Engineer: The target is a WYL domain-containing protein from Oceanobacillus: MYPLLLHSVQQKEKVIMVYIDQQDIITQRTVQVVTIKSDSILAFCYFRKEIRLFHLDQILSVGKSSGRVRYGA

The starting nanobody, numbered sequentially along its chain, is: QVQLQESGGGLVQAGDSLRLSCAASGRTSSIKEMGWFRQAPGKEREFVAASGYRTYYADSVKGRFTISRNNAKNTVYLQMNSLKPEDTAVYYCVASRFYSDPGDFDEGTADYWGQGTQVTVSS

Structure prediction before any mutation:
Amino acid sequence: MYPLLLHSVQQKEKVIMVYIDQQDIITQRTVQVVTIKSDSILAFCYFRKEIRLFHLDQILSVGKSSGRVRYGA
Amino acid sequence: QVQLQESGGGLVQAGDSLRLSCAASGRTSSIKEMGWFRQAPGKEREFVAASGYRTYYADSVKGRFTISRNNAKNTVYLQMNSLKPEDTAVYYCVASRFYSDPGDFDEGTADYWGQGTQVTVSS
């Protein structure tokens, strides 16, 4: 996942991030990674229009947003 | 693989009600969240409603639309009351393998899409 996080920073590209919170609830969101720190990242959340901190050890997966659209056929 | 099939669209008059249904088939046990997007002619797709960990509505439909879900049938419903001409659009059923972050269900987080059902509201 680190290469995709780094790519998001360098190319200002969207990623879809799956994250587990302190209550073990797994959620996803579309973000652009702003800064990678030693144990966390700062990422811009497109829908919320705000920068949020995410702990690296709680990020379950990162994927490309452009490959996620599915049609019923 | 999950397949989504919408039904219930049609032509109605302003002020009428309409109920959309969407049935999921295939690997439905992986589905955490289902919802609806819509696209009016010449506009971008916009979020309407989602049902998963919580229920969310776009501001434009709050109080008029109600989303509900029957997990045993893997089916989501959209009850649309007090319809307006502005609600005219193709309505798409969507599903995701993950719950969305609160208020952050967007087009990129939906894993599966239906073909759409037309809703036309005449004045």
């Amino acid at each position: 996942m680190y290469p995709l996080l780094l790519h998001s920073v360098q190319q200002k590209e969207k990623v879809i991030m799956v994250y587990i919170d302190q209550q073990d609830i797994i959620t996803q969101r579309t973000v652009q990674v702003v800064t990678i720190k030693s144990d966390s990242i700062l990422a811009f959340c497109y829908f919320r229009k705000e920068i949020r901190l995410f702990h690296l050890d709680q990020i379950l997966s990162v994927g490309k947003s452009s490959g996620r659209v599915r049609y019923g056929a | 693989q999950v397949q989504l099939q919408e039904s219930g669209g049609g032509l109605v008059q302003a002020g009428d009600s309409l109920r959309l249904s969407c049935a999921a088939s295939g690997r439905t046990s992986s589905i955490k969240e289902m919802g609806w997007f819509r696209q009016a002619p010449g506009k971008e797709r916009e979020f309407v409603a989602a049902s998963g960990y919580r229920t969310y509505y776009a501001d434009s439909v709050k109080g008029r639309f109600t989303i509900s879900r029957n997990n045993a049938k893997n089916t989501v419903y959209l009850q649309m009351n007090s319809l307006k001409p502005e609600d005219t659009a193709v309505y798409y059923c969507v599903a995701s393998r993950f719950y969305s972050d609160p208020g952050d269900f967007d087009e990129g987080t939906a894993d599966y899409w239906g073909q759409g059902t037309q809703v036309t509201v005449s004045s």

Analyst: Every structure and binding change here is a computational prediction, not an observation.

Engineer: Would you expect Y99H with D111Y to help this binder engage the target?

Analyst: No, the pair should hinder engagement. In CDR3, one tyrosine becomes a smaller histidine and an acid becomes an aromatic. Neither the parent sequence nor the mutant can be placed reliably on the target, so contacts offer no explanation.

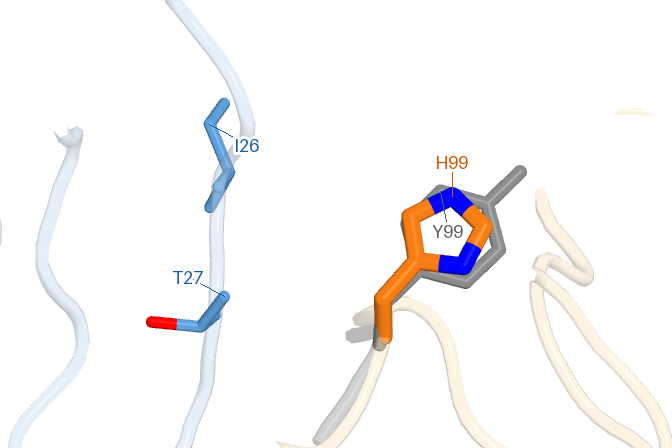
Binder substitution Y99H, with the old side chain gray, the new one orange, and target Ile26 and Thr27 blue. In every panel, a dashed line is a polar contact in that particular model; the discussion ignores those that don't recur across predictions.

Engineer: In which direction does D101S push binding?

Analyst: Downward, in the prediction. Serine removes a negative charge from CDR3. That charge may be useful, but with no dependable pose before or after, I can't name a partner for it. Asp101 stays.

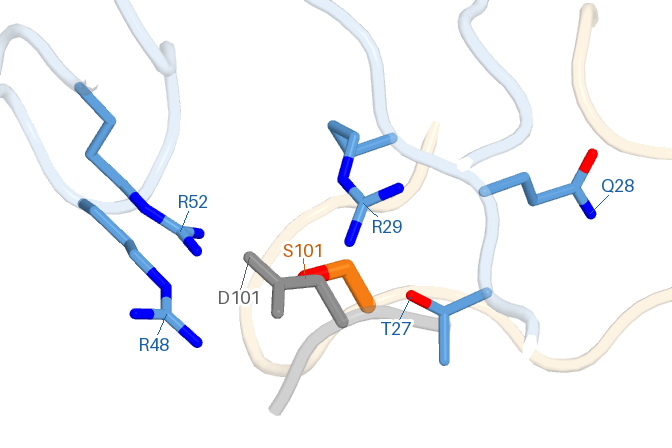
D101S with target Thr27, Gln28, Arg29, Arg48 and Arg52.

Engineer: Briefly: D106E plus Y112F, and binding?

Analyst: They are predicted to impair it. Both CDR3 substitutions are conservative, lengthening an acid and removing a hydroxyl. The binding geometry is still uncertain, leaving the loss unexplained, and the parent sequence stands.

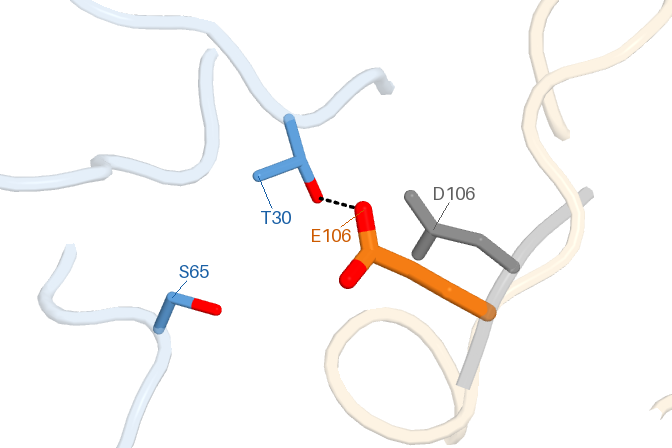
D106E with target Thr30 and Ser65.

Engineer: Up, down, or flat: how does the mutant with Y53L and T109L affect binding?

Analyst: Up, by prediction, and a credible pose emerges. In CDR3, Leu109 rests against target Ile16, Gln28 and Arg29, and its backbone hydrogen-bonds to Gln28. In CDR2, Leu53 only grazes target Ile25 and Thr27. Leu109 plausibly covers these strand residues better than a small, polar threonine, though either substitution could be responsible. Both enter the parent sequence.

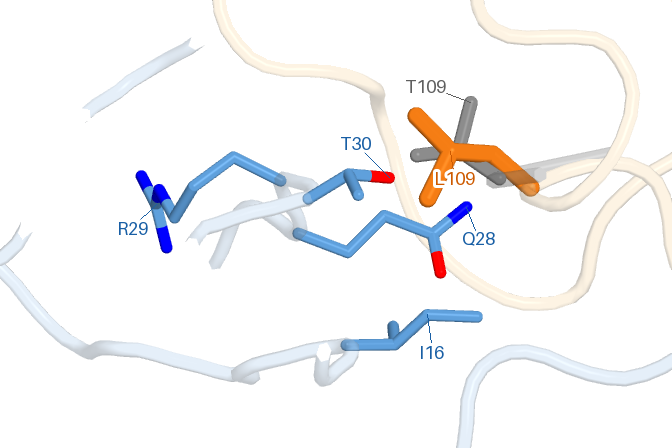
T109L with target Ile16, Gln28, Arg29 and Thr30.

Engineer: Does L53Y with D111L make this binder stickier?

Analyst: No, it should be far less sticky, and both are dropped. Leu53, which brushes target Ile25 and Thr27, reverts to a bulky ring, while Asp111, which has no lasting target contact, turns hydrophobic. The pose becomes unreliable. Such sparse contacts don't explain so large a loss.

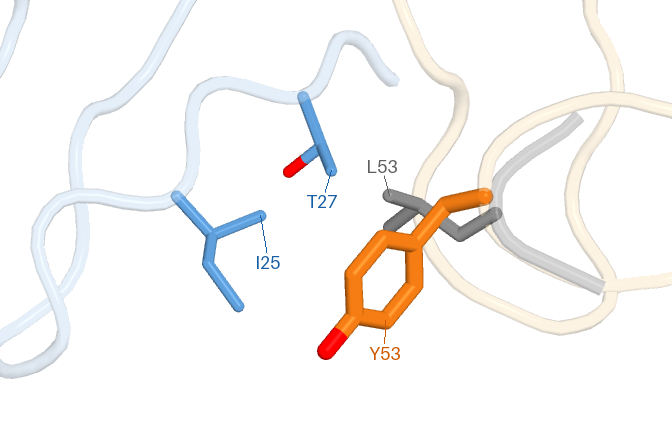
L53Y laid onto the parent sequence's pose, with target Ile25 and Thr27.

Engineer: Would you expect F98L with S100L to help engagement?

Analyst: No, they should hinder it severely. In the parent sequence's CDR3, Phe98 lies against target Val18, Ile26 and Gln28, with a backbone hydrogen bond to Gln28, and Ser100 skims target Thr27 and Gln28. The mutant has no trustworthy pose and is set aside. Losing the ring could matter, or leucine at 100 may suit its polar neighbours poorly.

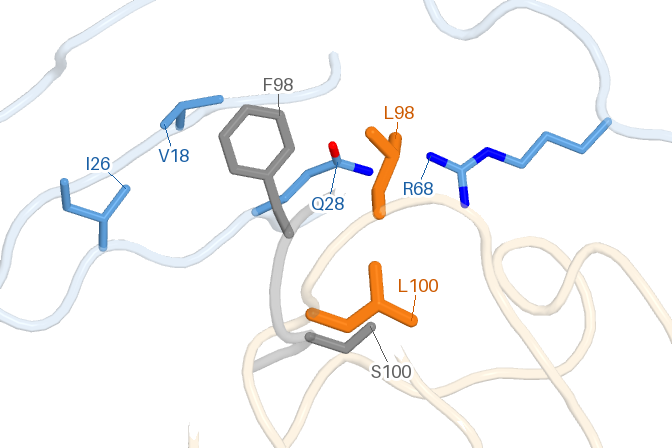
F98L and S100L with target Val18, Ile26, Gln28 and Arg68.

Engineer: In which direction does F105R push binding?

Analyst: Sharply upward, as modelled. Phe105 in CDR3 hardly reaches Phe47 in a target loop, whereas arginine settles against it. An aromatic face can favor arginine's flat, positive end, which may be the attraction. Nearby, binder Asp104 gains a hydrogen bond to target Thr30 and binder Asp106 a salt bridge with target Lys14, suggesting a better-seated loop. Arg105 is carried forward.

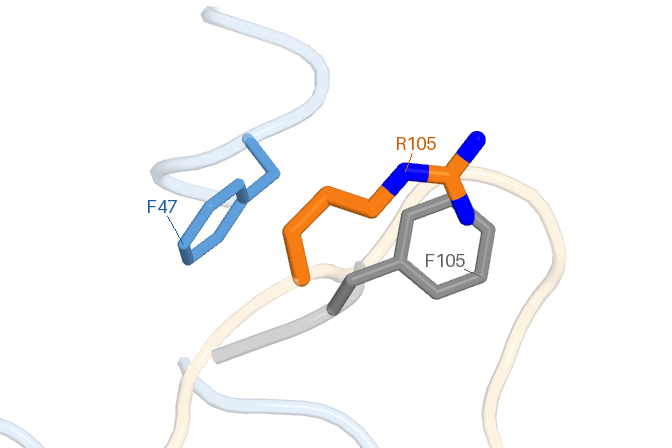
F105R with target Phe47.

Engineer: Briefly: S96R plus R105L, and binding?

Analyst: They greatly impair predicted binding, and neither is kept. The mutant gives up the arginine lying on target Phe47 and puts a long, charged side chain where CDR3's Ser96 just reaches target Gln28. No convincing pose remains. Losing Arg105 is a plausible cause, but crowding at 96 could contribute.

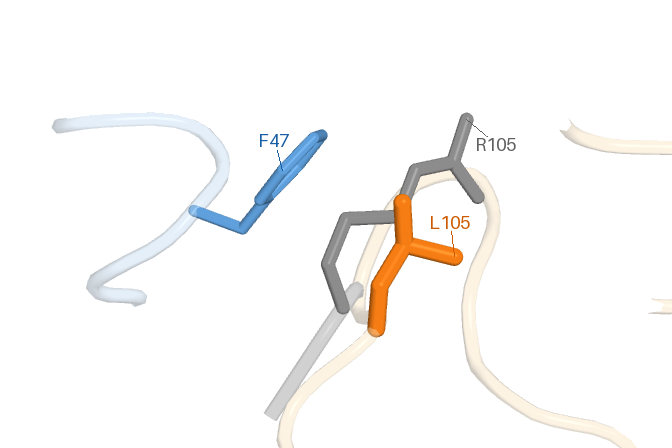
R105L with target Phe47.

Engineer: Up, down, or flat for F98L, R105F and G108S together?

Analyst: Down, in the prediction. Phe105 makes only glancing contact with target Phe47. Leu98 keeps target Val18 and Gln28 but loses Ile26 and the backbone hydrogen bond. Ser108 in CDR3 brushes target Thr30 and Ser65 as well as the Ile16 that glycine reaches, and binder Ser96 gains a hydrogen bond to target Gln28. Undoing the favorable F105R probably outweighs these additions. The parent sequence stays.

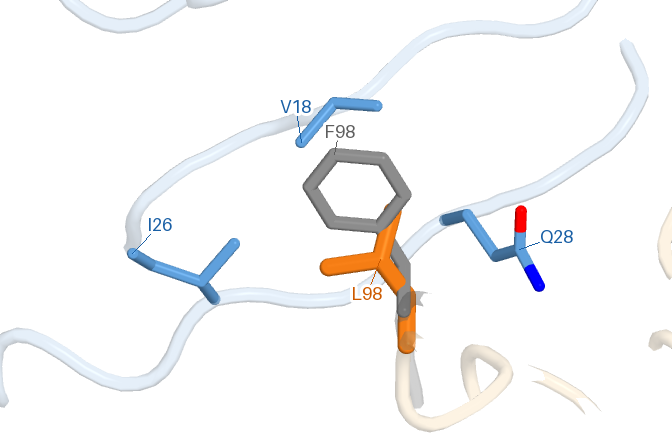
F98L with target Val18, Ile26 and Gln28.

Engineer: Does P102T with D106E make the binder stickier?

Analyst: No, it is computed to be less sticky, so both are discarded. Thr102 in CDR3 packs and hydrogen-bonds with target Arg48, which proline scarcely meets. Glu106 retains the salt bridge to target Lys14 and contact with Thr30, but loses aspartate's hydrogen bond to Thr30 and its packing against Phe47. The longer acid may fit less well, or proline's rigidity may support the loop. A new hydrogen bond doesn't guarantee a gain.

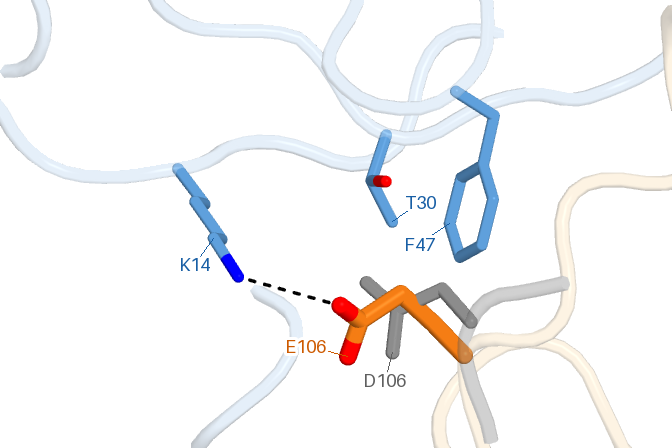
D106E with target Lys14, Thr30 and Phe47.

Engineer: Would you expect S100N, D101E and D104E to help engagement?

Analyst: Yes, they should help, and all three join the parent sequence. Asn100 hydrogen-bonds to target Gln28, which serine only skims. Glu101 preserves aspartate's backbone pairing with target Gln28, packing against Arg29, and salt bridges with Arg29, Arg48 and Arg52. Glu104 still meets target Arg29 and bonds to the Thr30 backbone, but gives up the Thr30 side-chain bond and Phe47 contact. Binder Leu109 also loses its packing with Thr30. The Asn100 bond may explain the gain, but no mutant isolates it.

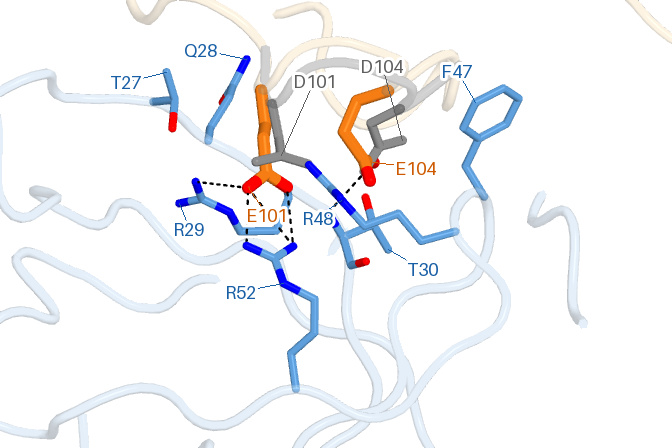
D101E and D104E with target Gln28, Arg29, Thr30, Phe47, Arg48 and Arg52.

Engineer: In which direction does E107L push binding?

Analyst: Downward, by prediction, so Glu107 stays. Neither side chain holds a steady target contact from this CDR3 position, so contacts don't account for it. Conceivably an acid is better suited to facing solvent near this basic patch.

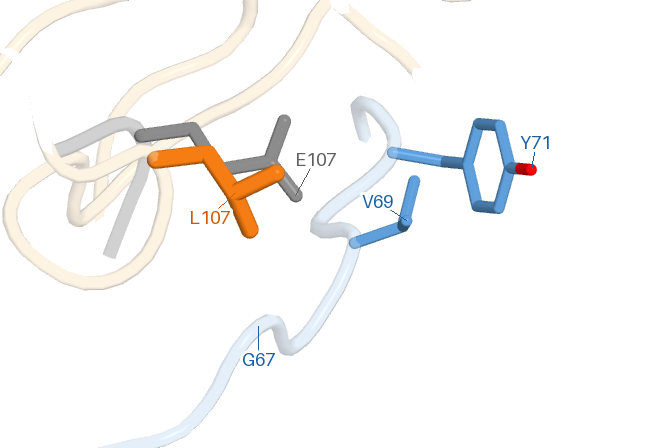
E107L with target Gly67, Val69 and Tyr71.

Engineer: Briefly: F98L alone, and binding?

Analyst: Essentially no predicted effect. Leucine still sits against target Val18 and Gln28, while losing Ile26 and the backbone hydrogen bond to Gln28. The ring appears dispensable here. That points toward the accompanying substitutions in the earlier F98L mutants, although their parent sequences differ. Phe98 is retained.

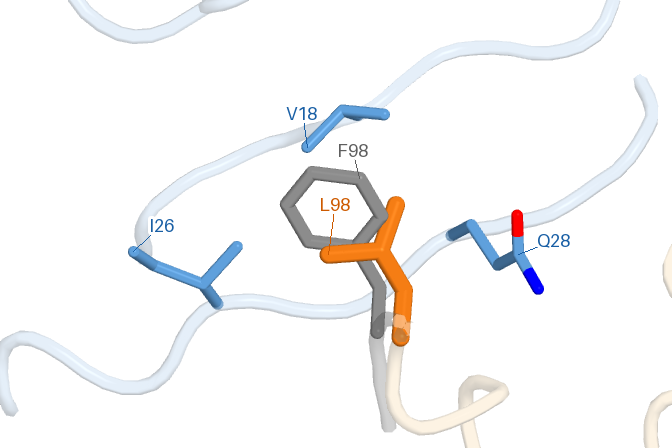
F98L with target Val18, Ile26 and Gln28.

Engineer: Up, down, or flat: how does A110V affect binding?

Analyst: Flat, as computed. Although it adjoins Leu109 in CDR3, neither alanine nor valine makes lasting contact with the target, so the extra bulk probably has nothing to engage. Ala110 remains.

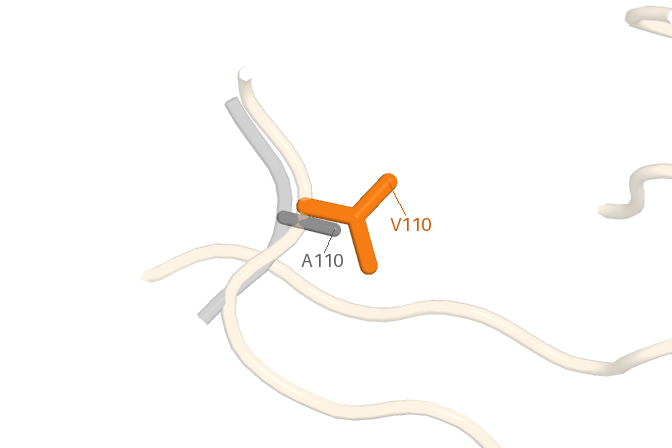
A110V, with no target residue close enough to be drawn.

Engineer: Does E104L with L109Y make the binder stickier?

Analyst: No, it should be much less sticky. Leu104 loses glutamate's contact with target Arg29 and its hydrogen bond to the Thr30 backbone. Tyr109 keeps leucine's contacts, reaches target Phe47 and hydrogen-bonds to Thr30, but the pose shifts and binder Phe98 loses its backbone bond to target Gln28. Removing the acid may cost an anchor, or the larger ring may displace the loop. Neither is kept.

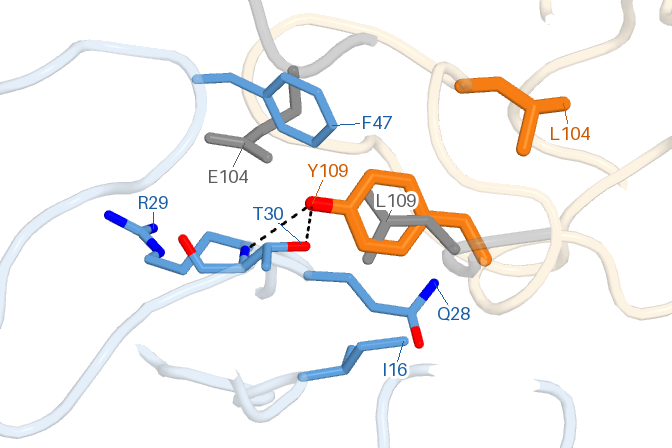
L109Y and E104L with target Ile16, Gln28, Arg29, Thr30 and Phe47.

Engineer: Would you expect L53K, E107I and G108M to help engagement?

Analyst: No, they should hinder it greatly, and the parent sequence stands. Beforehand, Leu53 grazes target Ile25 and Thr27, Glu107 has no steady partner, and Gly108 lightly meets target Ile16, Ser65 and Ser66. The mutant can't be placed with confidence. Methionine may crowd a spot that suits glycine, and isoleucine may repeat the cost of E107L, but the effects can't be separated.

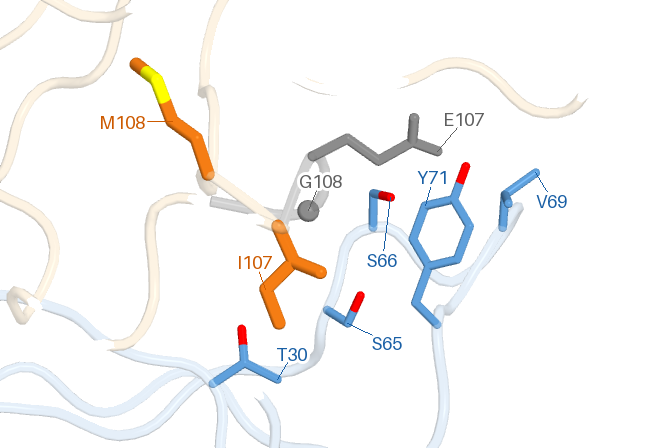
E107I and G108M laid onto the parent sequence's pose, with target Thr30, Ser65, Ser66, Val69 and Tyr71.

Engineer: Which design comes out best overall?

Analyst: The one carrying Y53L, S100N, D101E, D104E, F105R and T109L, which has a confidently modelled interface and far better predicted binding than the start: QVQLQESGGGLVQAGDSLRLSCAASGRTSSIKEMGWFRQAPGKEREFVAASGLRTYYADSVKGRFTISRNNAKNTVYLQMNSLKPEDTAVYYCVASRFYNEPGERDEGLADYWGQGTQVTVSS

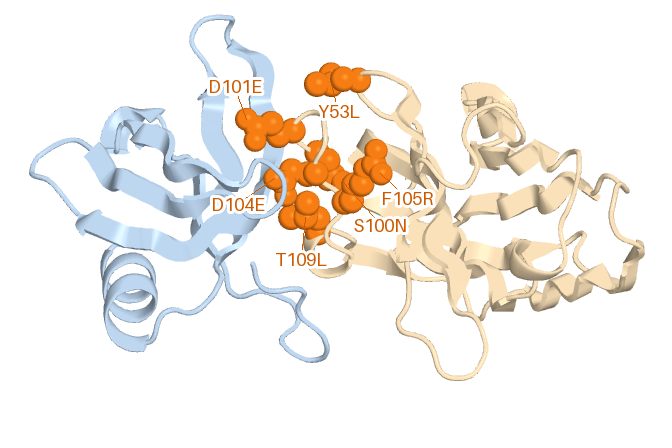
The whole final complex, with the target pale blue, the binder pale orange, and side chains that differ from the start as orange spheres.

Engineer: What does this target want from a binder?

Analyst: The predictions favor a CDR3 lying along the target strand around Gln28. Binder Tyr99 and Glu101 pair with that residue backbone to backbone, while Asn100 and the backbones of Phe98 and Leu109 also hydrogen-bond to it. Hydrophobic side chains flank this pairing: phenylalanine or leucine at 98 against target Val18, and leucine at 109 against target Ile16.

They also favor an acid at 101 facing target Arg29, Arg48 and Arg52, with an acid at 104 and aspartate at 106 bonding to target Thr30. The clearest single gain is arginine at 105 against target Phe47.

They argue against replacing Arg105 or Glu107 with hydrophobic residues. More tentatively, because these come only in combinations, avoid leucine at 100 or 104, added bulk at 96, 108 or 109, and replacing Leu53, Pro102 or Asp111.